User: The site on this bacterial DUF2384 domain-containing protein mixes greasy side chains with loops whose backbone needs hydrogen-bond partners. How can a 64-residue minibinder satisfy both?

Target: MQAAEKAILMVGNKLGLNLSEVAAALNVHPRTVYRYKNHESVPSPDVRDRLGKLREISQLLTEVFVDQEAQLDWLYGSVPMLLGQRPIDKIRKGELDEVISILAGIHSGAFA

Starting binder: PPPFAGLVLLSKMKNGSALALPYPPGEEYRPYYRERVAAVEKIKDELTPKEKEALEWIKKRLAK

Predicted complex (target, then binder):
């Protein structure tokens, strides 16, 4: 519970997402995010997994880009690996694995 | 600053990483971006199917 609250606040701040958008990324109703923050319910395993992925995205952004402006430029940019879609829109849809894969590829140098 | 100046690991970037970066990169950096994509084209046989799809997507946009 305490870890989930901190993760939600950190990810929202880092990615420029409001609570409604964080809820969408977690595939839950915004009221559910409010309940997590108020210690009124415990995140399911699926929600905890998605939170972990959002934290991983936030960490990778810090490791790949020099500052938050660069991170936001990437998040809101049209990316060829996403066929012109924006990483932030993939996150808002809860499609987190593809975003992680791209960032991990940049970080590790796995691209050709 | 250059459009990719925000990357922490620029010295480790491969040519294919251009497909993972935003387009368009700002008007003054467009020639630089074209150069990086052209380098990716030279190694297209080394790309994954997803990277090839991304390359074709960007090539259509660069043809303008």
């Amino acid at each position: 519970m305490q870890a989930a609250e901190k993760a939600i606040l950190m990810v929202g701040n880092k990615l420029g997402l409001n609570l409604s958008e964080v809820a969408a990324a977690l595939n839950v109703h915004p009221r559910t995010v409010y309940r997590y923050k108020n210690h009124e319910s415990v995140p399911s395993p699926d929600v905890r997994d998605r939170l972990g992925k959002l934290r991983e995205i936030s960490q990778l952004l810090t490791e790949v880009f020099v500052d938050q402006e660069a991170q936001l430029d990437w998040l809101y940019g049209s990316v060829p690996m996403l066929l012109g879609q924006r990483p932030i829109d993939k996150i808002r849809k809860g499609e987190l694995d593809e975003v992680i894969s791209i960032l991990a590829g940049i970080h590790s140098g796995a691209f050709a | 600053p250059p459009p990719f100046a925000g990357l922490v690991l620029l010295s480790k970037m491969k040519n294919g990483s251009a497909l993972a970066l935003p387009y368009p990169p700002g008007e003054e950096y467009r020639p630089y971006y074209r150069e990086r994509v052209a380098a990716v084209e030279k190694i297209k046989d080394e790309l994954t199917p997803k990277e090839k799809e991304a390359l074709e997507w960007i090539k259509k946009r660069l043809a303008k």

Reply: It has to cover nonpolar surface without stranding polar groups away from water. Every structure and binding effect here is computed rather than measured, and may be mistaken.

User: The first mutant is L7F, G16W, L19Q and I43W. Leu7 rests on target Phe65, Gly16 grazes target Phe111 and Ala112, and Ile43 meets that alanine. Leu19 packs against target Met81, and their backbones hydrogen-bond. How does it rank against the start?

Reply: Far below, with no reliable pose predicted. Glutamine may cover the methionine poorly, or the aromatics may crowd the site.

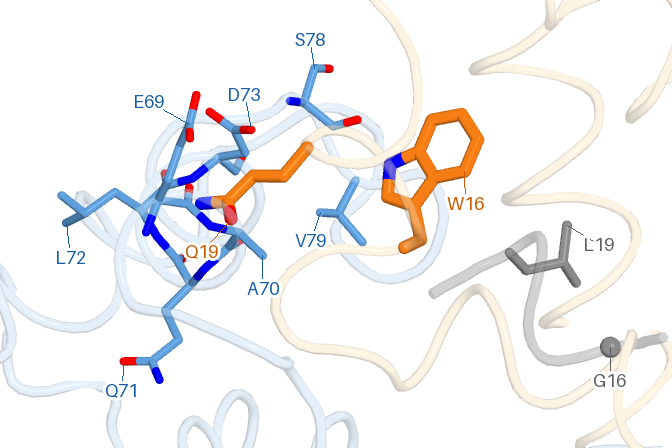
L19Q and G16W near target Asp73, Ser78 and Val79, with old side chains gray, new ones orange and target residues blue. Each close-up shows one of several predicted models, with close polar atoms joined by dashes; the text goes by what most predictions agree on, which may be fewer bonds.

User: What happens to affinity with L19E, A20G and E46P? Leu19 lies on target Met81, while Ala20 packs on target Ile106 and Phe111 and bonds through its backbone to target Trp74. Glu46 has no lasting contact.

Reply: Predicted affinity falls sharply, and the binder's placement is uncertain. Glutamate brings charge to a greasy contact, and glycine and proline can both destabilize helices.

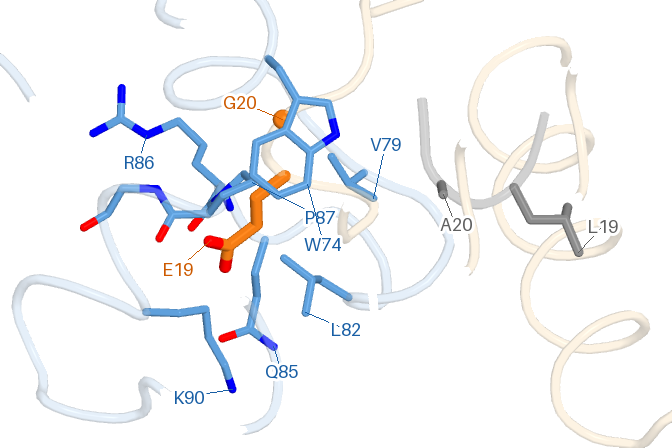
A20G and L19E near target Trp74 and Val79.

User: Do L21F, E46Y and E53D do anything to binding? Leu21 brushes target Trp74, Ser78, Val79, Pro80 and Ile106, Glu53 skims target Leu83, and Glu46 is off the interface.

Reply: Yes, they greatly weaken predicted binding, leaving no dependable complex. Leu21 has many light contacts, so its shape may matter more than any one suggests.

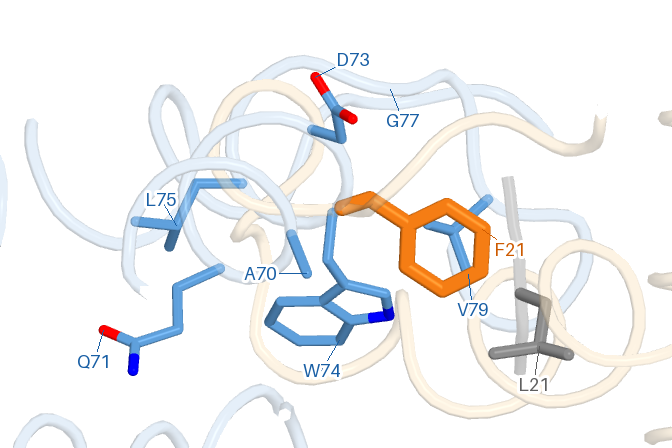
L21F near target Trp74 and Val79.

User: Which way does binding move with L7K, L9F and L47M? Leu7 covers target Phe65, Leu9 grazes target Glu63 and Val64, and Leu47 just reaches target Ala112.

Reply: Steeply downward in the prediction, with the pose unresolved. Lysine may be a poor substitute for leucine against an aromatic ring, though it isn't tested alone.

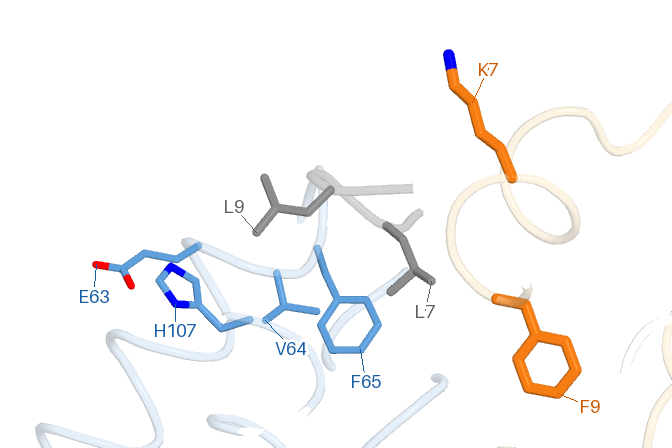
L7K and L9F near target Glu63, Val64 and Phe65.

User: Where does G6W, L19Y and W57Y rank? Gly6 skims target Val66 and Ala70, and Leu19 meets target Met81. Trp57 lies across target Pro80, Leu83 and Gly84, hydrogen-bonding to that leucine's backbone.

Reply: Far below the running best, without a trustworthy modelled pose. Tyrosine cannot put a donor where tryptophan's ring NH sits, and position 6 may lack room for bulk.

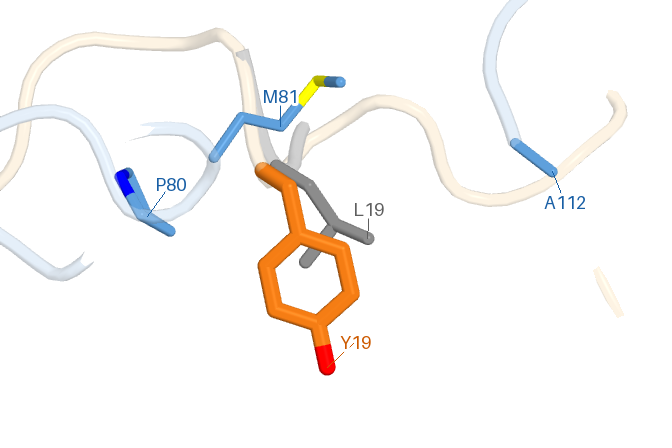
L19Y near target Pro80, Met81 and Ala112.

User: How does affinity respond to L19W, K50W and E51M? Leu19 and Glu51 both touch target Met81, Glu51 also meets target Phe111, and Lys50 forms a salt bridge with target Glu98.

Reply: Expected affinity drops heavily, and no clear binding mode emerges. Extra hydrophobic bulk may not fit around the methionine, and tryptophan cannot form the salt bridge.

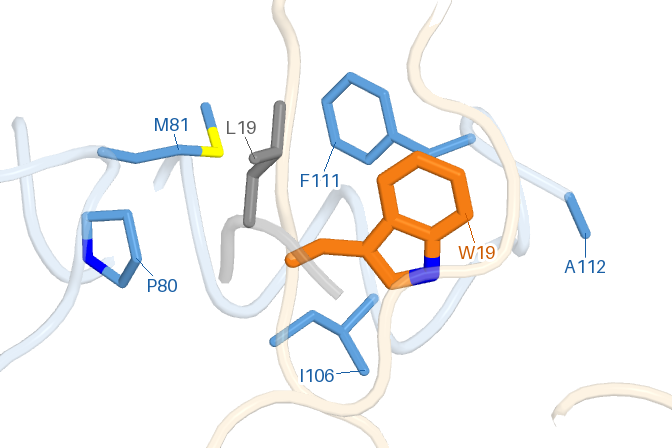
L19W near target Met81, Ile106 and Phe111.

User: Do Y23F, E53D, A54L and I58H matter? Tyr23 pairs backbones with target Ser78, and Glu53 brushes target Leu83. Ala54 and Ile58 press on target Pro80, with Ala54 also on target Met81.

Reply: Yes, predicted binding is much weaker, with no settled pose. Phenylalanine retains the backbone groups, so crowding by Leu54 or the polarity of His58 seems likelier.

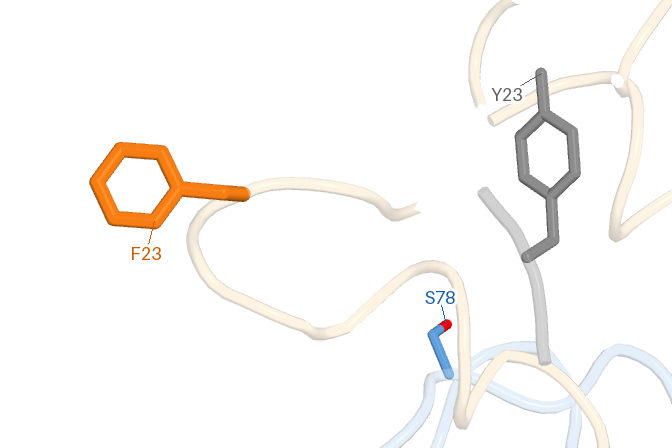
Y23F beside target Ser78.

User: What direction do G16Q, L19M and Y23H take? Gly16 skims target Phe111 and Ala112, while Leu19 and Tyr23 make the backbone bonds to target Met81 and Ser78, respectively.

Reply: Computed binding deteriorates badly, and the docking is unreliable. Methionine keeps position 19 nonpolar, so either its shape matters or the other substitutions do the harm.

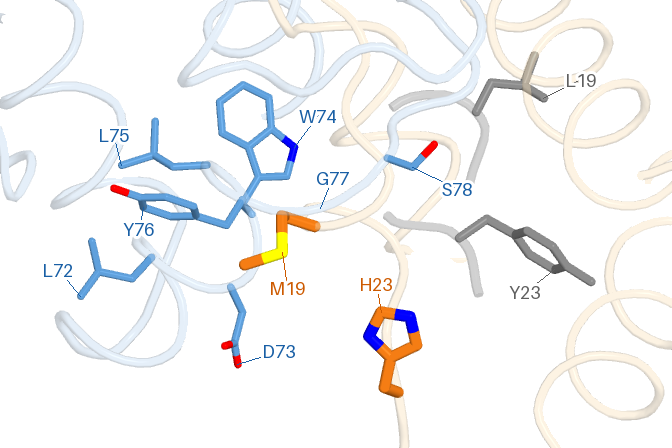
L19M and Y23H near target Trp74, Gly77 and Ser78.

User: How does V8R, G16S, S17H and I58L rank? Val8 packs on target Val64 and Phe65, Gly16 and Ser17 graze target Phe111, and Ile58 rests on target Pro80.

Reply: Above the start in the prediction, so all four carry forward as the running best. Arg8 packs along target residues 63 to 66, hydrogen-bonds to the backbone of target Thr62 and Phe65, and pairs backbones with target Val64. His17 reaches target Ile106 and Gly109, Leu58 keeps the proline contact, and Ser16 holds none. Arginine's long stem and donor-rich tip plausibly suit that exposed backbone, but the credit can't be divided.

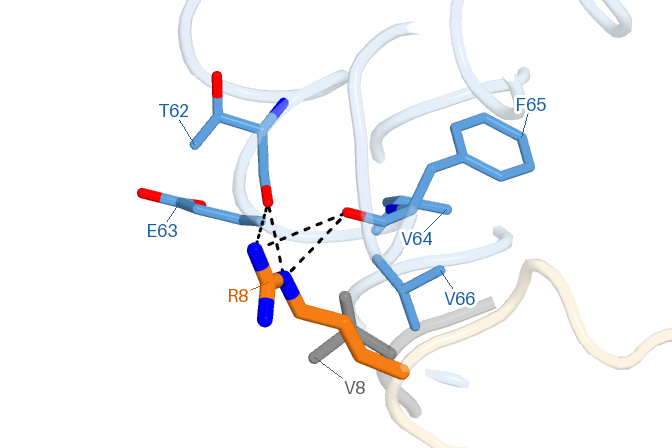
V8R beside target Thr62 through Val66.

User: What becomes of affinity with S16N, H17L, P22K and W57F? Ser16 is free, His17 meets target Ile106 and Gly109, Pro22 sits on target Trp74 and Gly77, and Trp57 bonds to target Leu83.

Reply: Modelled affinity plunges, leaving no credible pose. Lysine lacks proline's rigid ring and phenylalanine lacks tryptophan's donor; either could be costly.

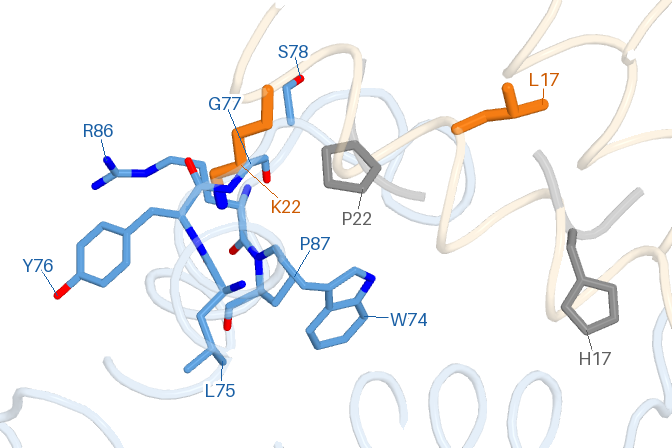
P22K and H17L near target Trp74 and Gly77.

User: Do S16N, L21I, E46F and K50H change anything? Ser16 and Glu46 have no stable contacts, Leu21 lightly touches target Trp74 and Ile106 among others, and Lys50 meets target Met81 and Glu98.

Reply: Yes, they weaken predicted binding. Asn16 gains target Phe111, Glu53 packs on target Leu83, and His50 bonds to the backbone of target Met81. However, the salt bridge disappears, Ile21 misses target Ile106, and Arg8 leaves target Glu63. Phe46 stays unengaged. The losses apparently outweigh the gains.

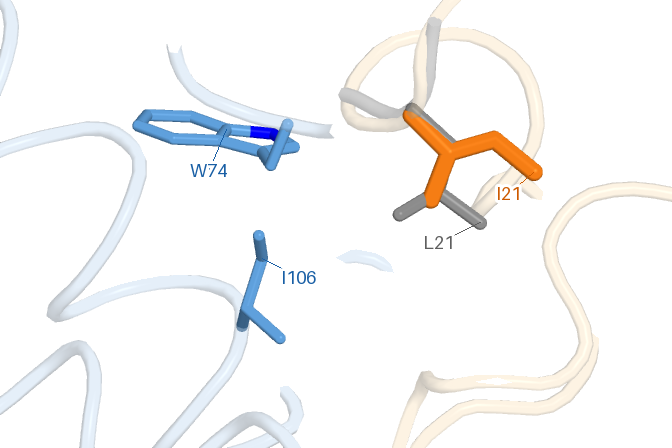
L21I near target Trp74 and Ile106.

User: Which way for N15F, H17Y, A20L and W57Y? Asn15 has no steady partner, His17 and Ala20 both touch target Ile106, and Trp57 packs on and bonds to target Leu83.

Reply: Strongly downward, as computed. Leu20 keeps its backbone bond to target Trp74 and adds target Met81 and Ile102, while Glu53 gains target Leu83. Phe15 and Tyr17 find no steady contact, and Tyr57 packs without the hydrogen bond. Extra packing may not repay those lost interactions, or the leucine may be too large.

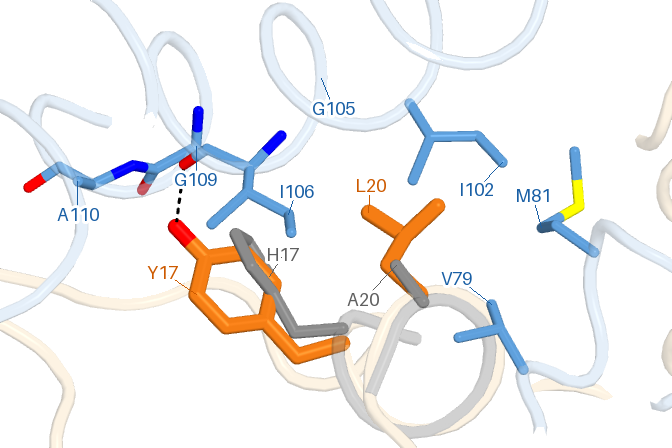
A20L and H17Y near target Met81, Ile102 and Ile106.

User: Where does L21K, P22A and E46M stand? Leu21 and Pro22 adjoin target Trp74, and Glu46 has no regular contact.

Reply: Far below the running best, with no convincing predicted pose. Adding charge and removing proline may unsettle the loop against that tryptophan.

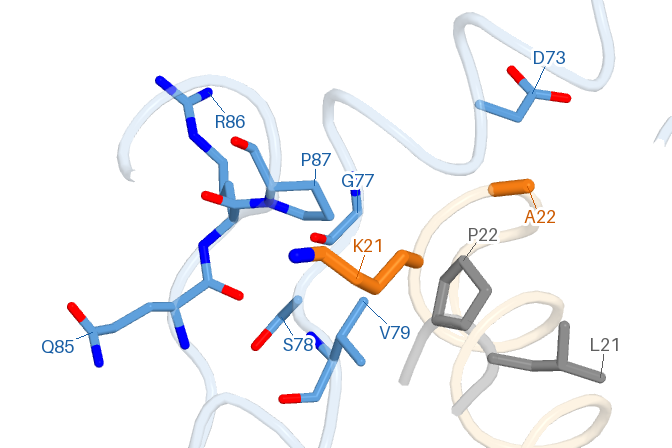
P22A and L21K near target Gly77, Ser78 and Val79.

User: What about affinity with S16Y, H17A, P22K and E53K? Ser16 is unengaged, and His17, Pro22 and Glu53 touch target Ile106, Trp74 and Leu83, respectively, the last only faintly.

Reply: It is predicted to fall a long way, and the pose is doubtful. Proline is again replaced, though shrinking His17 could also cost packing.

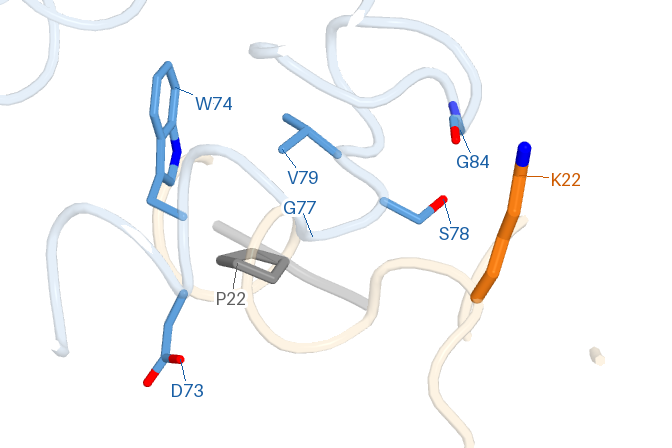
P22K near target Trp74, Gly77 and Ser78.

User: Do R8F, K14M, L21G and E53S have any effect? Arg8 grips target residues 62 to 66, Lys14 currently lacks a steady partner, Leu21 grazes target Trp74, and Glu53 skims target Leu83.

Reply: Yes, modelled binding is far weaker. Phe8 and Met14 hold no contact, Gly21 and Ser53 touch only lightly, and Gly6 loses a backbone bond to target Val66. Phenylalanine has no side-chain donors, which may loosen this whole stretch.

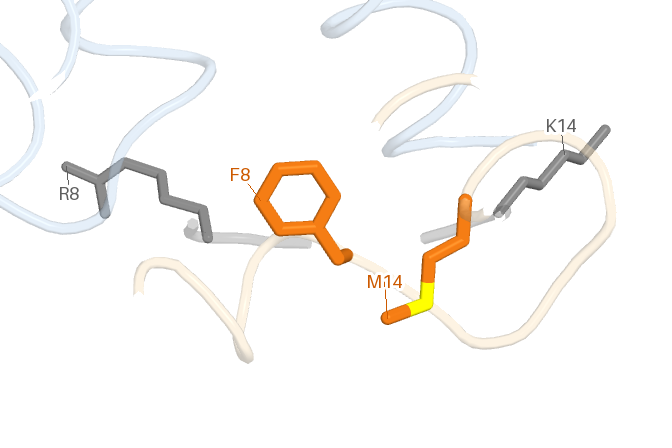
R8F and K14M, with no target residue close enough to draw.

User: Which direction for L19K, P22A, K50R and A54S? Leu19, Lys50 and Ala54 surround target Met81, and Pro22 lies on target Trp74.

Reply: Predicted binding declines severely, without a well-defined complex. Arginine retains the positive charge, so added polarity around the methionine or the missing proline seems more suspect.

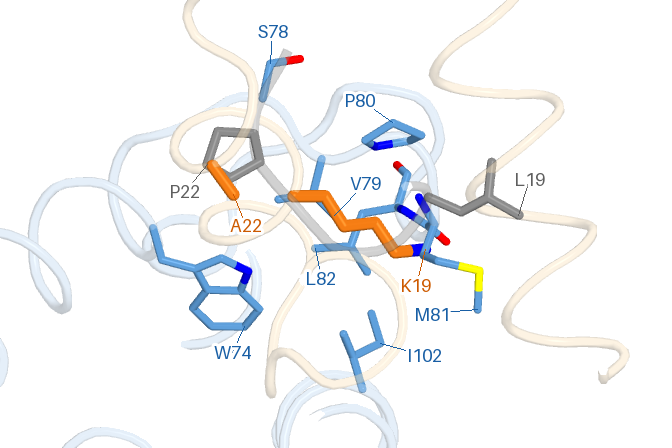
P22A and L19K near target Trp74, Pro80 and Met81.

User: How does M13P, P24K and K64Q rank? None of these binder loop residues steadily touches the target.

Reply: Above the running best in the prediction, so all three are kept. The new residues make no steady contacts either, so contacts don't explain the gain. Pro13 might stiffen its loop, but that is conjecture.

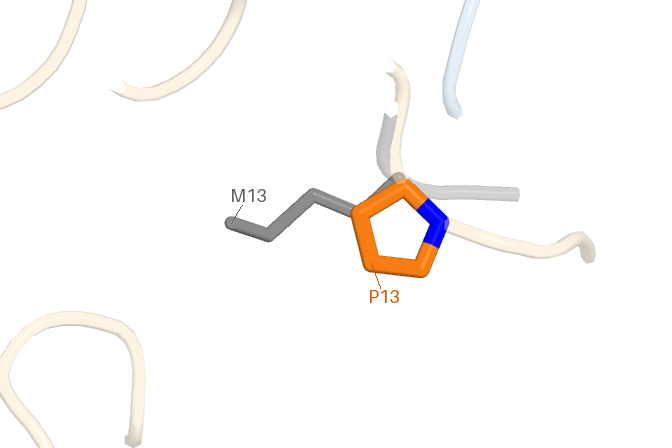
M13P, with no target residue near enough to show.

User: What happens to affinity with R8W, K14L, L19Y and P22H? Arg8 bonds to the backbone of target residues 64 to 66, while Lys14, Leu19 and Pro22 pack on target Gly109, Met81 and Trp74, respectively.

Reply: Expected affinity falls drastically, and the binder cannot be placed with confidence. Three rings of new shape enter established contacts, and any could disrupt the fit.

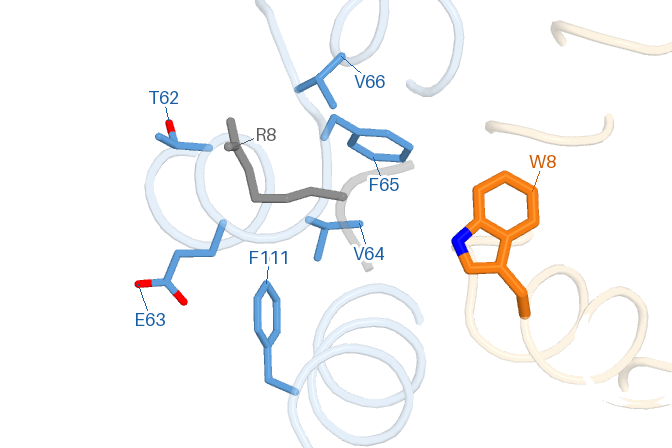
R8W near target Val64, Phe65 and Val66.

User: Which design comes out best overall?

Reply: The one carrying V8R, M13P, G16S, S17H, P24K, I58L and K64Q. Its predicted binding ranks far above the start's, with a confidently modelled interface.

Final binder: PPPFAGLRLLSKPKNSHALALPYKPGEEYRPYYRERVAAVEKIKDELTPKEKEALEWLKKRLAQ

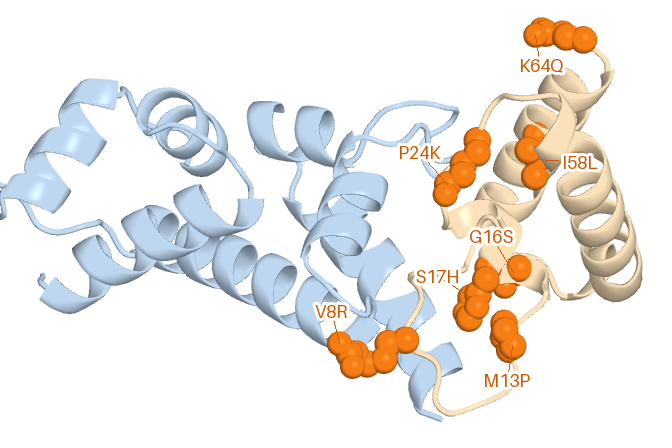
The final complex, with the target pale blue, the binder pale orange and the changed side chains as orange spheres.

User: So what does this target want from a binder?

Reply: The predictions favor backbone pairing supported by closely fitted side chains. In the final model, binder Gly6, Arg8, Ser11, Leu19 and Tyr23 pair with the backbones of target Val66, Val64, Ala110, Met81 and Ser78, respectively. Position 8 suits a long hydrogen-bond donor, with leucines at 7 and 21 covering target Phe65.

They also favor leucine at 19 against target Met81, small Ala20 by target Ile106, and rigid Pro22 on target Trp74. In the binder's third helix, Lys50, Glu51 and small Ala54 gather around target Met81, and Trp57 supplies both a broad ring and a donor for target Leu83. The Lys50 salt bridge and the His17 contacts are absent from the final model, so they look less essential.

The predictions argue against aromatics at 8, charge or bulk at 19, and replacing Leu21, Pro22 or Trp57. Every mutant combines several substitutions, so these preferences are inferred from recurring patterns and none is isolated.